The starting design is a 65-residue minibinder with three helices, set against the Activator of Hsp90 ATPase homologue 1/2-like C-terminal domain-containing protein from Bacteroidota.

Target sequence: MENLKLETQITFNAPKAAVWQGLTDPDVVKKYFFGTMQESAWMEGSPITWSGEWEGKTYQDKGTIQEITPGEYVKYSYWSSMSGLEDKPENYQIVSYKLSEKDGVTTLYITQENVKDQASKEHSESNWQAIFGGLKKLLEEPQ

Starting binder sequence: GKEPMSEKDIKKFIKEMRKKFKKAMKAAKKSGDPEAVEQVKEDFFKEMGGDPAFRALMNQLLAEQ

Here is the predicted structure of the unmutated complex.
Amino acid sequence: MENLKLETQITFNAPKAAVWQGLTDPDVVKKYFFGTMQESAWMEGSPITWSGEWEGKTYQDKGTIQEITPGEYVKYSYWSSMSGLEDKPENYQIVSYKLSEKDGVTTLYITQENVKDQASKEHSESNWQAIFGGLKKLLEEPQ
Amino acid sequence: GKEPMSEKDIKKFIKEMRKKFKKAMKAAKKSGDPEAVEQVKEDFFKEMGGDPAFRALMNQLLAEQ
């Protein structure tokens, strides 16, 4: 087990506030997270959950907001029963989003810790690019 | 530095992932063992990074069954 850290980024031709809304507003998240309900009070120590339904069965992944500066930065833990690991702190991944805006362009910096190996790290990078590519399309296209 | 994925690259990534997942799920469902279906989901989740972004992508893959 390598316990790697992924760092990747994506840019948006949109204000920082619009990107932050896209990261935190469940109605916006649902649009590019394929119907996933992401819910949190967005306060340090608050739960965060990802839930949905498939073939009549509900699912819920979970974590905790570890650190947050609204509009700027959030770090959260993440665990899913799909991992096959027990619900214990050492089996959680740690994810952070950081926003920076310059000249009308917002950069989202994503980190993900406790990644088990290089192959998983490469897949996770592609996953983040694919999902947030959807948010990019949503924010940059006319309604 | 590493080049970002283009929109075309992202679509190709999703298409290839869907193809692989659909093939594995079809085989598991044909076996008649409901545990095989759940095992495919777990194996794929772990193989593909096990992150929240993949969980969302996986929901799309499952919805297309």

The binder's first helix lies along a target helix at S126, Q129 and A130. Its second helix covers the target's M82 and S83, then leads through a short loop into the third, which rests on an aromatic-rich target surface including F33, F34, Y59, Y78 and W128. The structures and binding effects described here, however plausible, are computed rather than measured. Each mutant is made from and compared with the best design so far, called the reference.

What happens with D51→S, in the loop before the binder's third helix? The mutant is predicted to bind more weakly. Aspartate hydrogen-bonds to the target's S124 and N127, whereas serine loses these bonds and touches W128 instead. New contacts elsewhere apparently do not make up the difference.

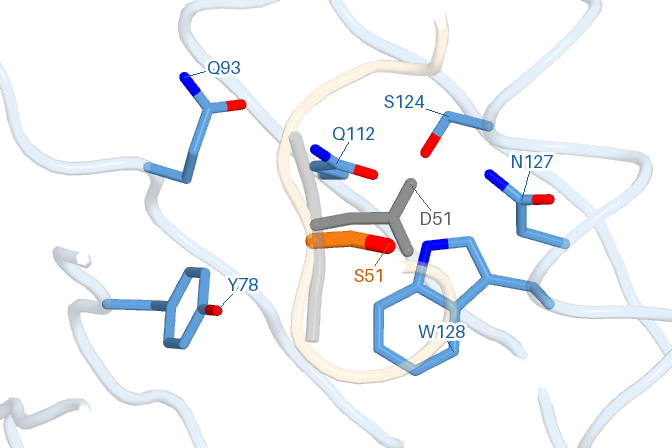
D51→S near the target's S124, N127 and W128, with the old side chain gray, the new one orange and target residues blue. Throughout, dashed lines are the polar contacts of just the one model drawn; the text follows the consensus of the predictions, so the two can differ.

How does a ring fare there, with D51→H? It scores far below the reference. Histidine hydrogen-bonds to the target's Y76 and lies against Y78 and W128, but it too gives up S124 and N127. A new hydrogen bond need not be worth the ones it replaces.

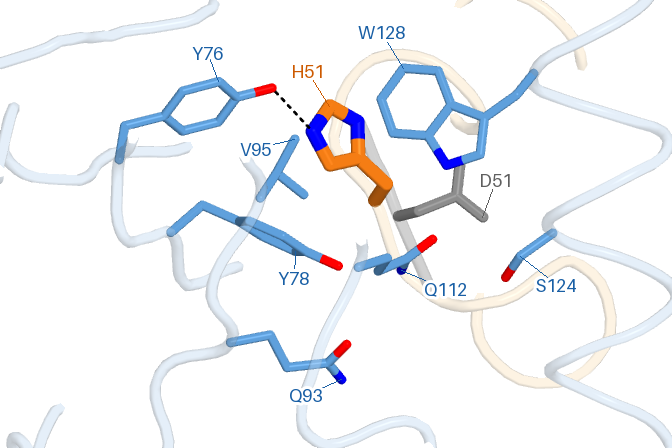
D51→H among the target's Y76, Y78, S124 and W128.

And D51→E, which keeps the negative charge? This is expected to be a much weaker binder, and it cannot be placed reliably on the target. Glutamate is one carbon longer, suggesting that the bonds to the target's S124 and N127 depend on precise reach.

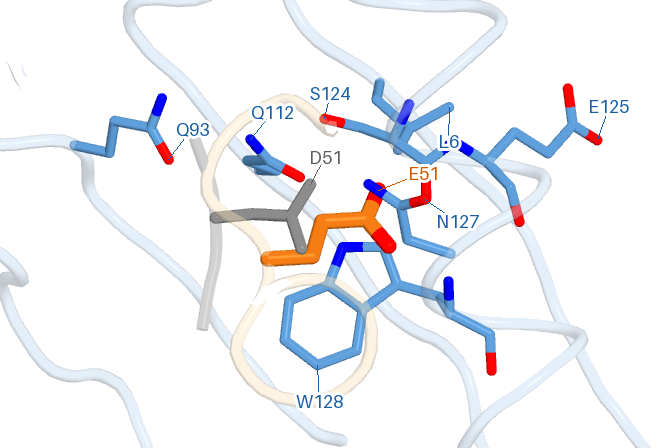
D51→E overlaid on the reference pose, near the target's S124 and N127.

What about P52→W, at the start of the third helix? The edit is computed to be highly unfavorable. Proline nestles against the target's Y78 and W128, while the mutant's placement is uncertain. Tryptophan may be too bulky, and it lacks the rigidity that suits proline to a helix's first turn.

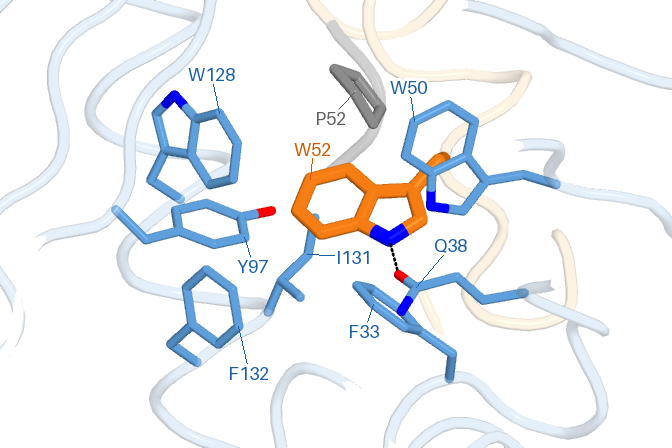
P52→W with the target's F33, W50, W128 and I131.

What does R55→Q do in the same helix? It is expected to reduce affinity sharply. Arginine lies against the target's Y59 and forms a salt bridge with D61. No dependable arrangement emerges for the mutant, but a shorter, neutral glutamine could not supply that charge pairing.

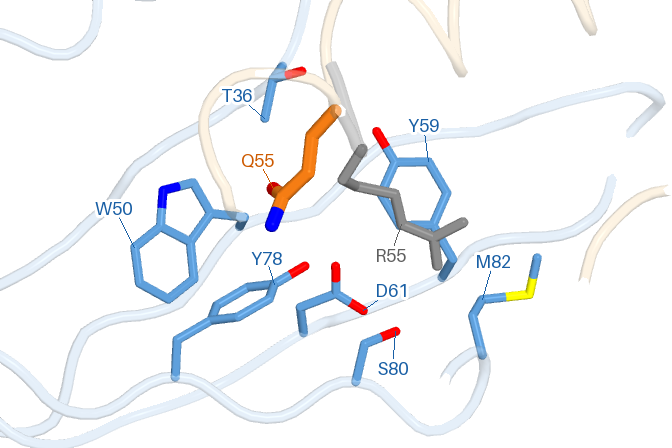
R55→Q overlaid on the reference pose, near the target's Y59 and D61.

How does the first helix respond to E7→M? The mutant is predicted to bind far more weakly, with no clear binding mode. Glutamate only grazes the target's K137. Lost charge attraction may contribute, but so slight a contact does not explain so large an effect.

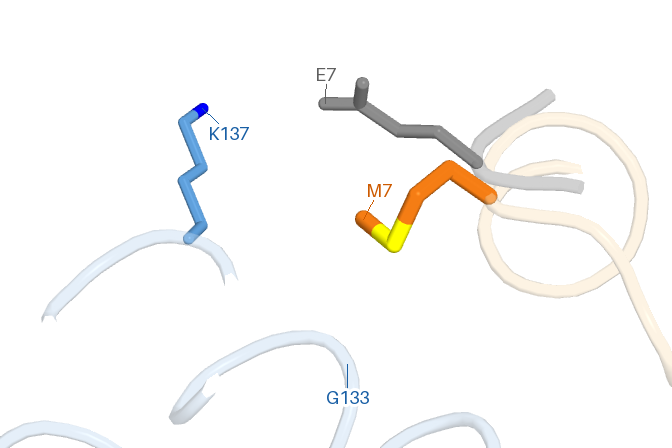
E7→M overlaid on the reference pose, beside the target's G133 and K137.

What if K41→R exchanges one positive side chain for another in the second helix? The mutant scores far below the reference. Lysine rests against the target's W54 and M82, and arginine yields no trustworthy complex. Its broad, flat tip may fit poorly where a slender lysine is accommodated.

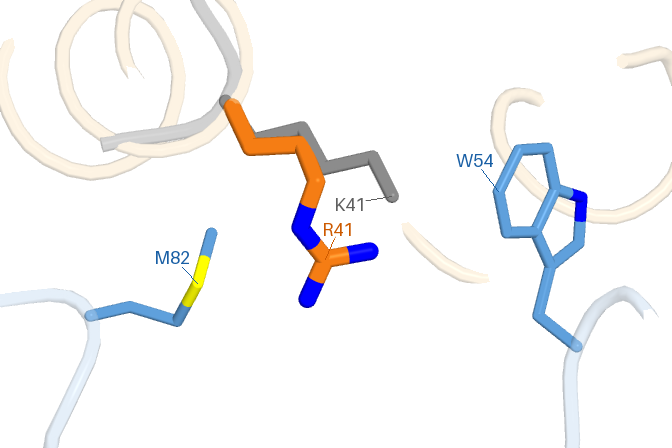
K41→R overlaid on the reference pose, beside the target's W54 and M82.

What follows from F45→Q, one turn along? The edit is expected to reduce affinity greatly. Phenylalanine sits among the target's Y78, S80, M82 and S83. The mutant's position is unresolved, though a flexible, polar amide is plausibly a poor substitute for the ring's broad nonpolar face.

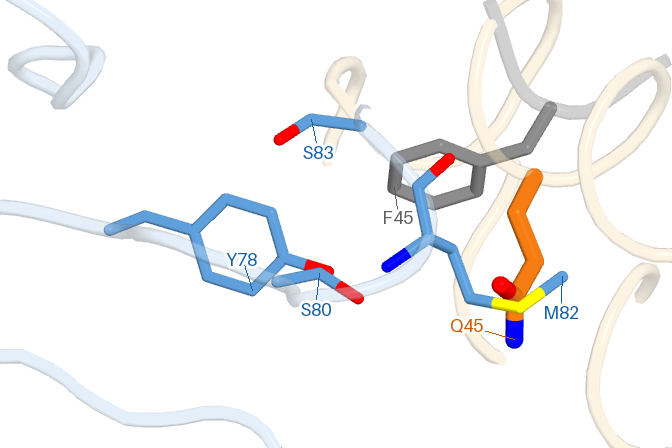
F45→Q overlaid on the reference pose, among the target's Y78, S80, M82 and S83.

What comes of V37→K, also in the second helix? This mutant is predicted to bind more tightly and replaces the starting design as the reference. Neither side chain touches the target steadily in this comparison. However, the binder's K41 gains a salt bridge with the target's E55, and the binder's M58 shifts from the target's M82 to W54. Some other packing is lost, and the binder's E38 approaches the like-charged E55. The benefit may be indirect, coming from extra positive charge near these acidic groups.

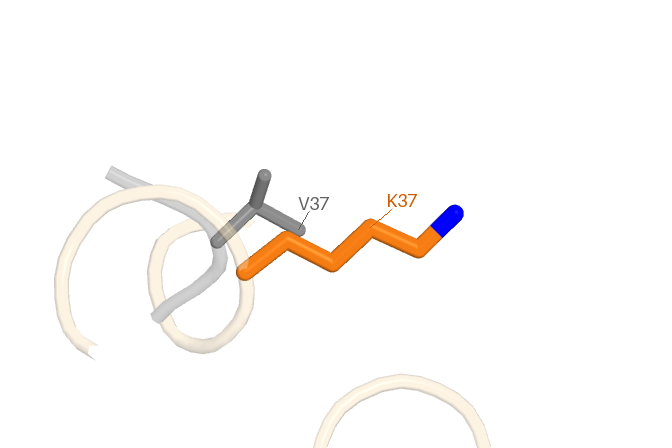
V37→K, with no target residue close enough to be drawn.

With K37 in place, how does D51→S fare? It now scores far below the reference. Serine again trades the target's S124 and N127 for W128, and the backbone of the binder's G49 again loses its hydrogen bond to the target's Q93.

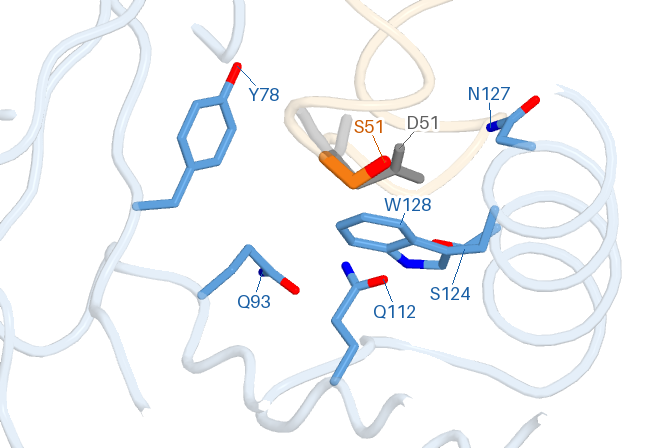
D51→S near the target's Q93, S124, N127 and W128.

What is the effect of reversing a charge in the second helix with K46→D? The mutant is expected to be a weaker binder. Both side chains touch the target's S83, so the local contact explains little. Farther away, the binder's N59 loses a hydrogen bond to the target's T36, which may contribute.

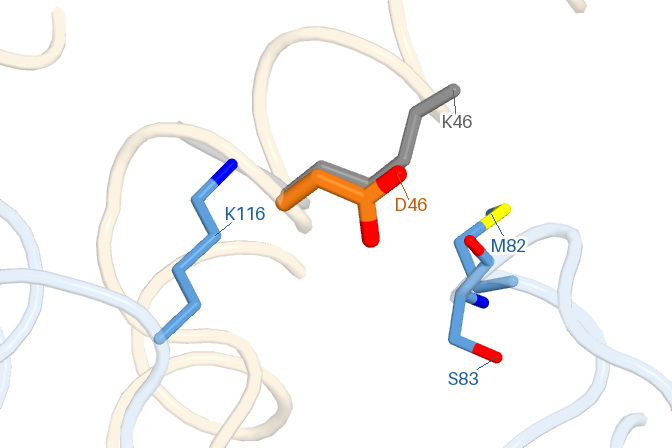
K46→D beside the target's M82, S83 and K116.

How does the third helix take a larger side chain, with A56→W? The edit is computed to be strongly unfavorable. Alanine's methyl group meets the target's F33, and the mutant finds no convincing fit. There is probably too little room for tryptophan.

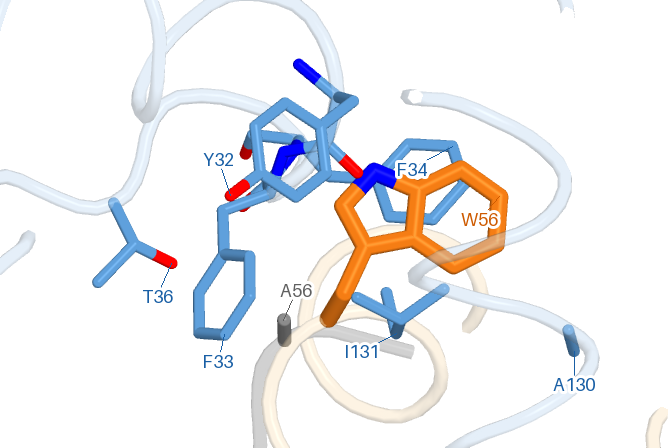
A56→W overlaid on the reference pose, near the target's F33, F34 and I131.

Back in the loop, what does D51→T bring? The mutant is predicted to bind much more weakly. Like serine, threonine touches the target's W128 without bonding to S124 or N127, and the binder's G49 lets go of the target's Q93. A hydroxyl seems unable to stand in for aspartate's carboxylate.

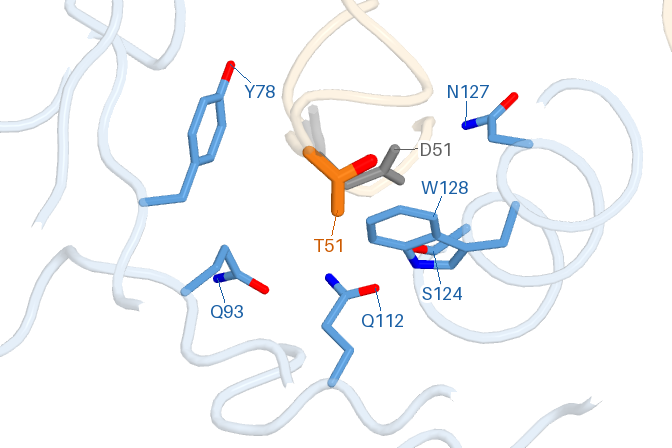
D51→T near the target's Q93, S124, N127 and W128.

What if A53→G trims a methyl group from the third helix? This is expected to reduce affinity severely. Alanine tucks against the target's N127, W128 and I131, whereas the mutant's docking is in doubt. Glycine removes that side chain and may also loosen the helix.

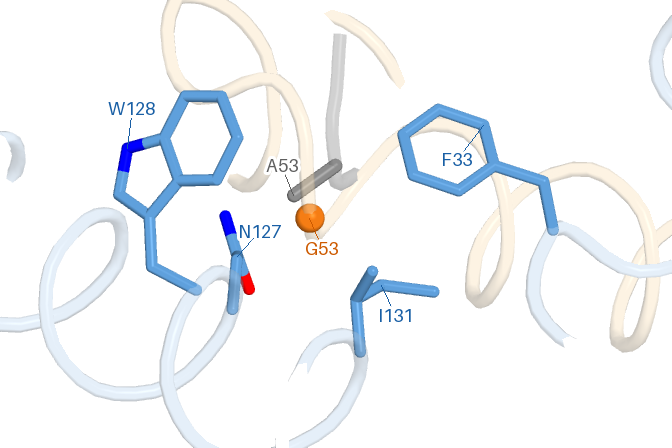
A53→G overlaid on the reference pose, among the target's N127, W128 and I131.

Farther along that helix, what does Q60→I do? It scores about level with the reference and is not kept. Isoleucine leans on the target's F34 just as glutamine does, and a little added packing elsewhere brings no clear gain.

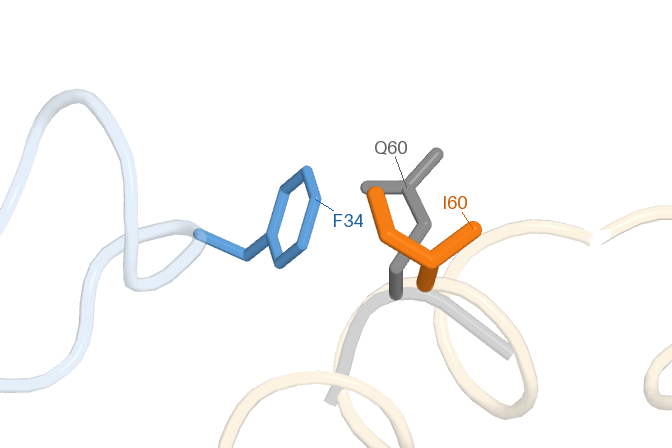
Q60→I beside the target's F34.

And its isomer, with Q60→L? This edit is expected to enhance affinity, so L60 joins K37 in the reference. Leucine keeps the contact with the target's F34, and the binder's N59 now rests against that residue too. Since isoleucine is similarly nonpolar, the advantage probably lies in leucine's shape or its greater preference for helices.

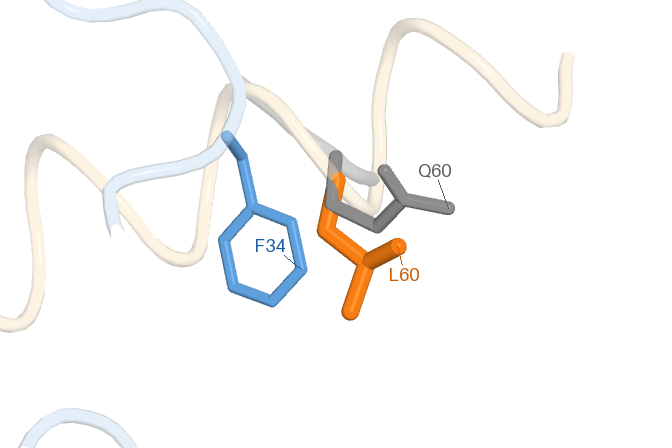
Q60→L beside the target's F34.

What happens when F45→Y adds a hydroxyl to the ring? The mutant is predicted to bind far more weakly. Tyrosine still touches the target's S80, M82 and S83, but a hydrogen bond replaces the packing against Y78. A salt bridge that the current reference makes from its K37 to the target's E55 also disappears. Together with the glutamine mutant, this suggests a site suited to a wholly nonpolar ring.

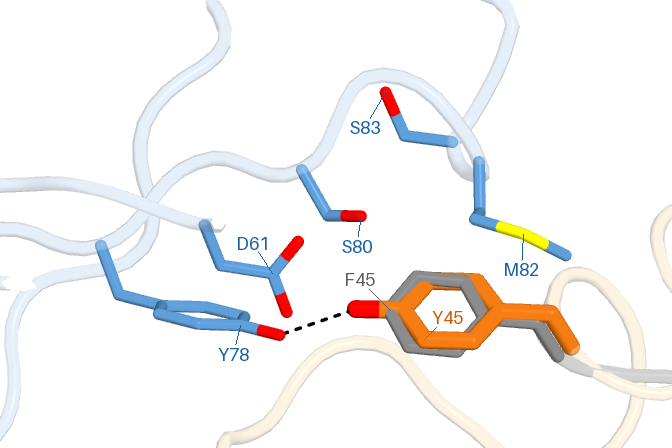
F45→Y among the target's Y78, S80, M82 and S83.

How does a neutral side chain fare next door, with K46→Q? It is computed to be very unfavorable. Lysine touches the target's S83, but the mutant's contacts cannot be read with confidence. Both replacements here remove a positive charge, which may matter, although that does not explain why glutamine fares so much worse against its reference than aspartate does.

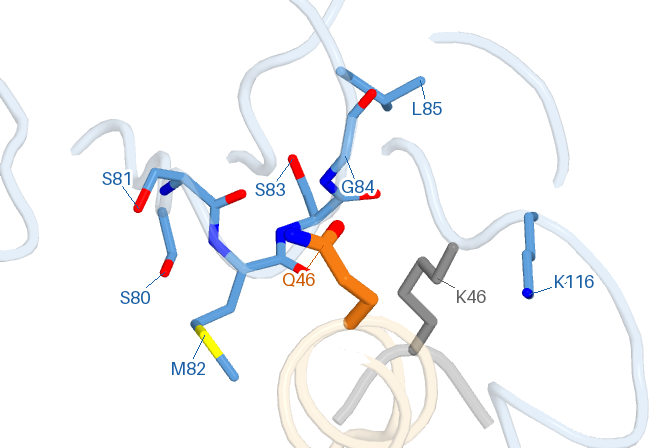
K46→Q overlaid on the reference pose, near the target's M82, S83 and K116.

The best design overall carries V37→K and Q60→L. It is predicted to bind far more tightly than the starting design, and its interface is modelled with confidence.

Final binder sequence: GKEPMSEKDIKKFIKEMRKKFKKAMKAAKKSGDPEAKEQVKEDFFKEMGGDPAFRALMNLLLAEQ

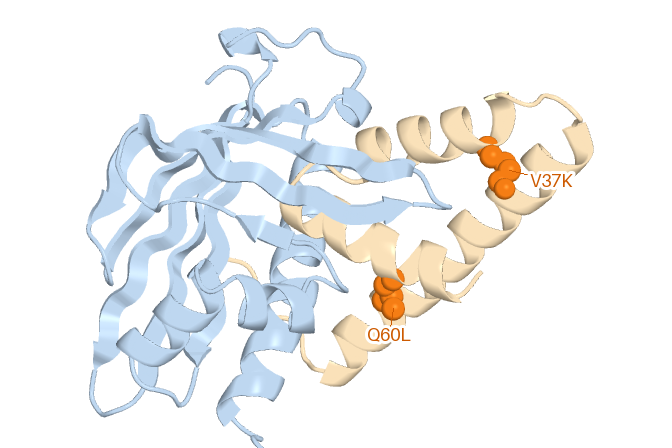
The whole final complex, with the target pale blue, the binder pale orange and the changed side chains, K37 and L60, as orange spheres.

For this target, the predictions favor an interface carried mainly by the binder's second and third helices and the loop between them. In the loop they favor aspartate at 51, hydrogen-bonded to the target's S124 and N127, over serine, threonine, histidine or glutamate. In the third helix they favor compact P52, A53 and A56 against the target's aromatic surface, R55 paired with the target's D61, and leucine at 60 against the target's F34.

In the second helix, the preferred side chains are phenylalanine at 45, by the target's Y78 and M82, lysines at 37 and 41, facing its E55, and lysine at 46, beside its S83. In the first helix, glutamate at 7 is worth keeping, and it forms a salt bridge with the target's K137 in the final model. The predictions argue against tryptophan at the compact positions 52 and 56, glycine at 53, polar groups at 45, and removing the charges at 7, 46 or 55. Even swaps that look conservative, such as K41→R or D51→E, are computed to be costly, so matching charge appears insufficient without matching length and shape.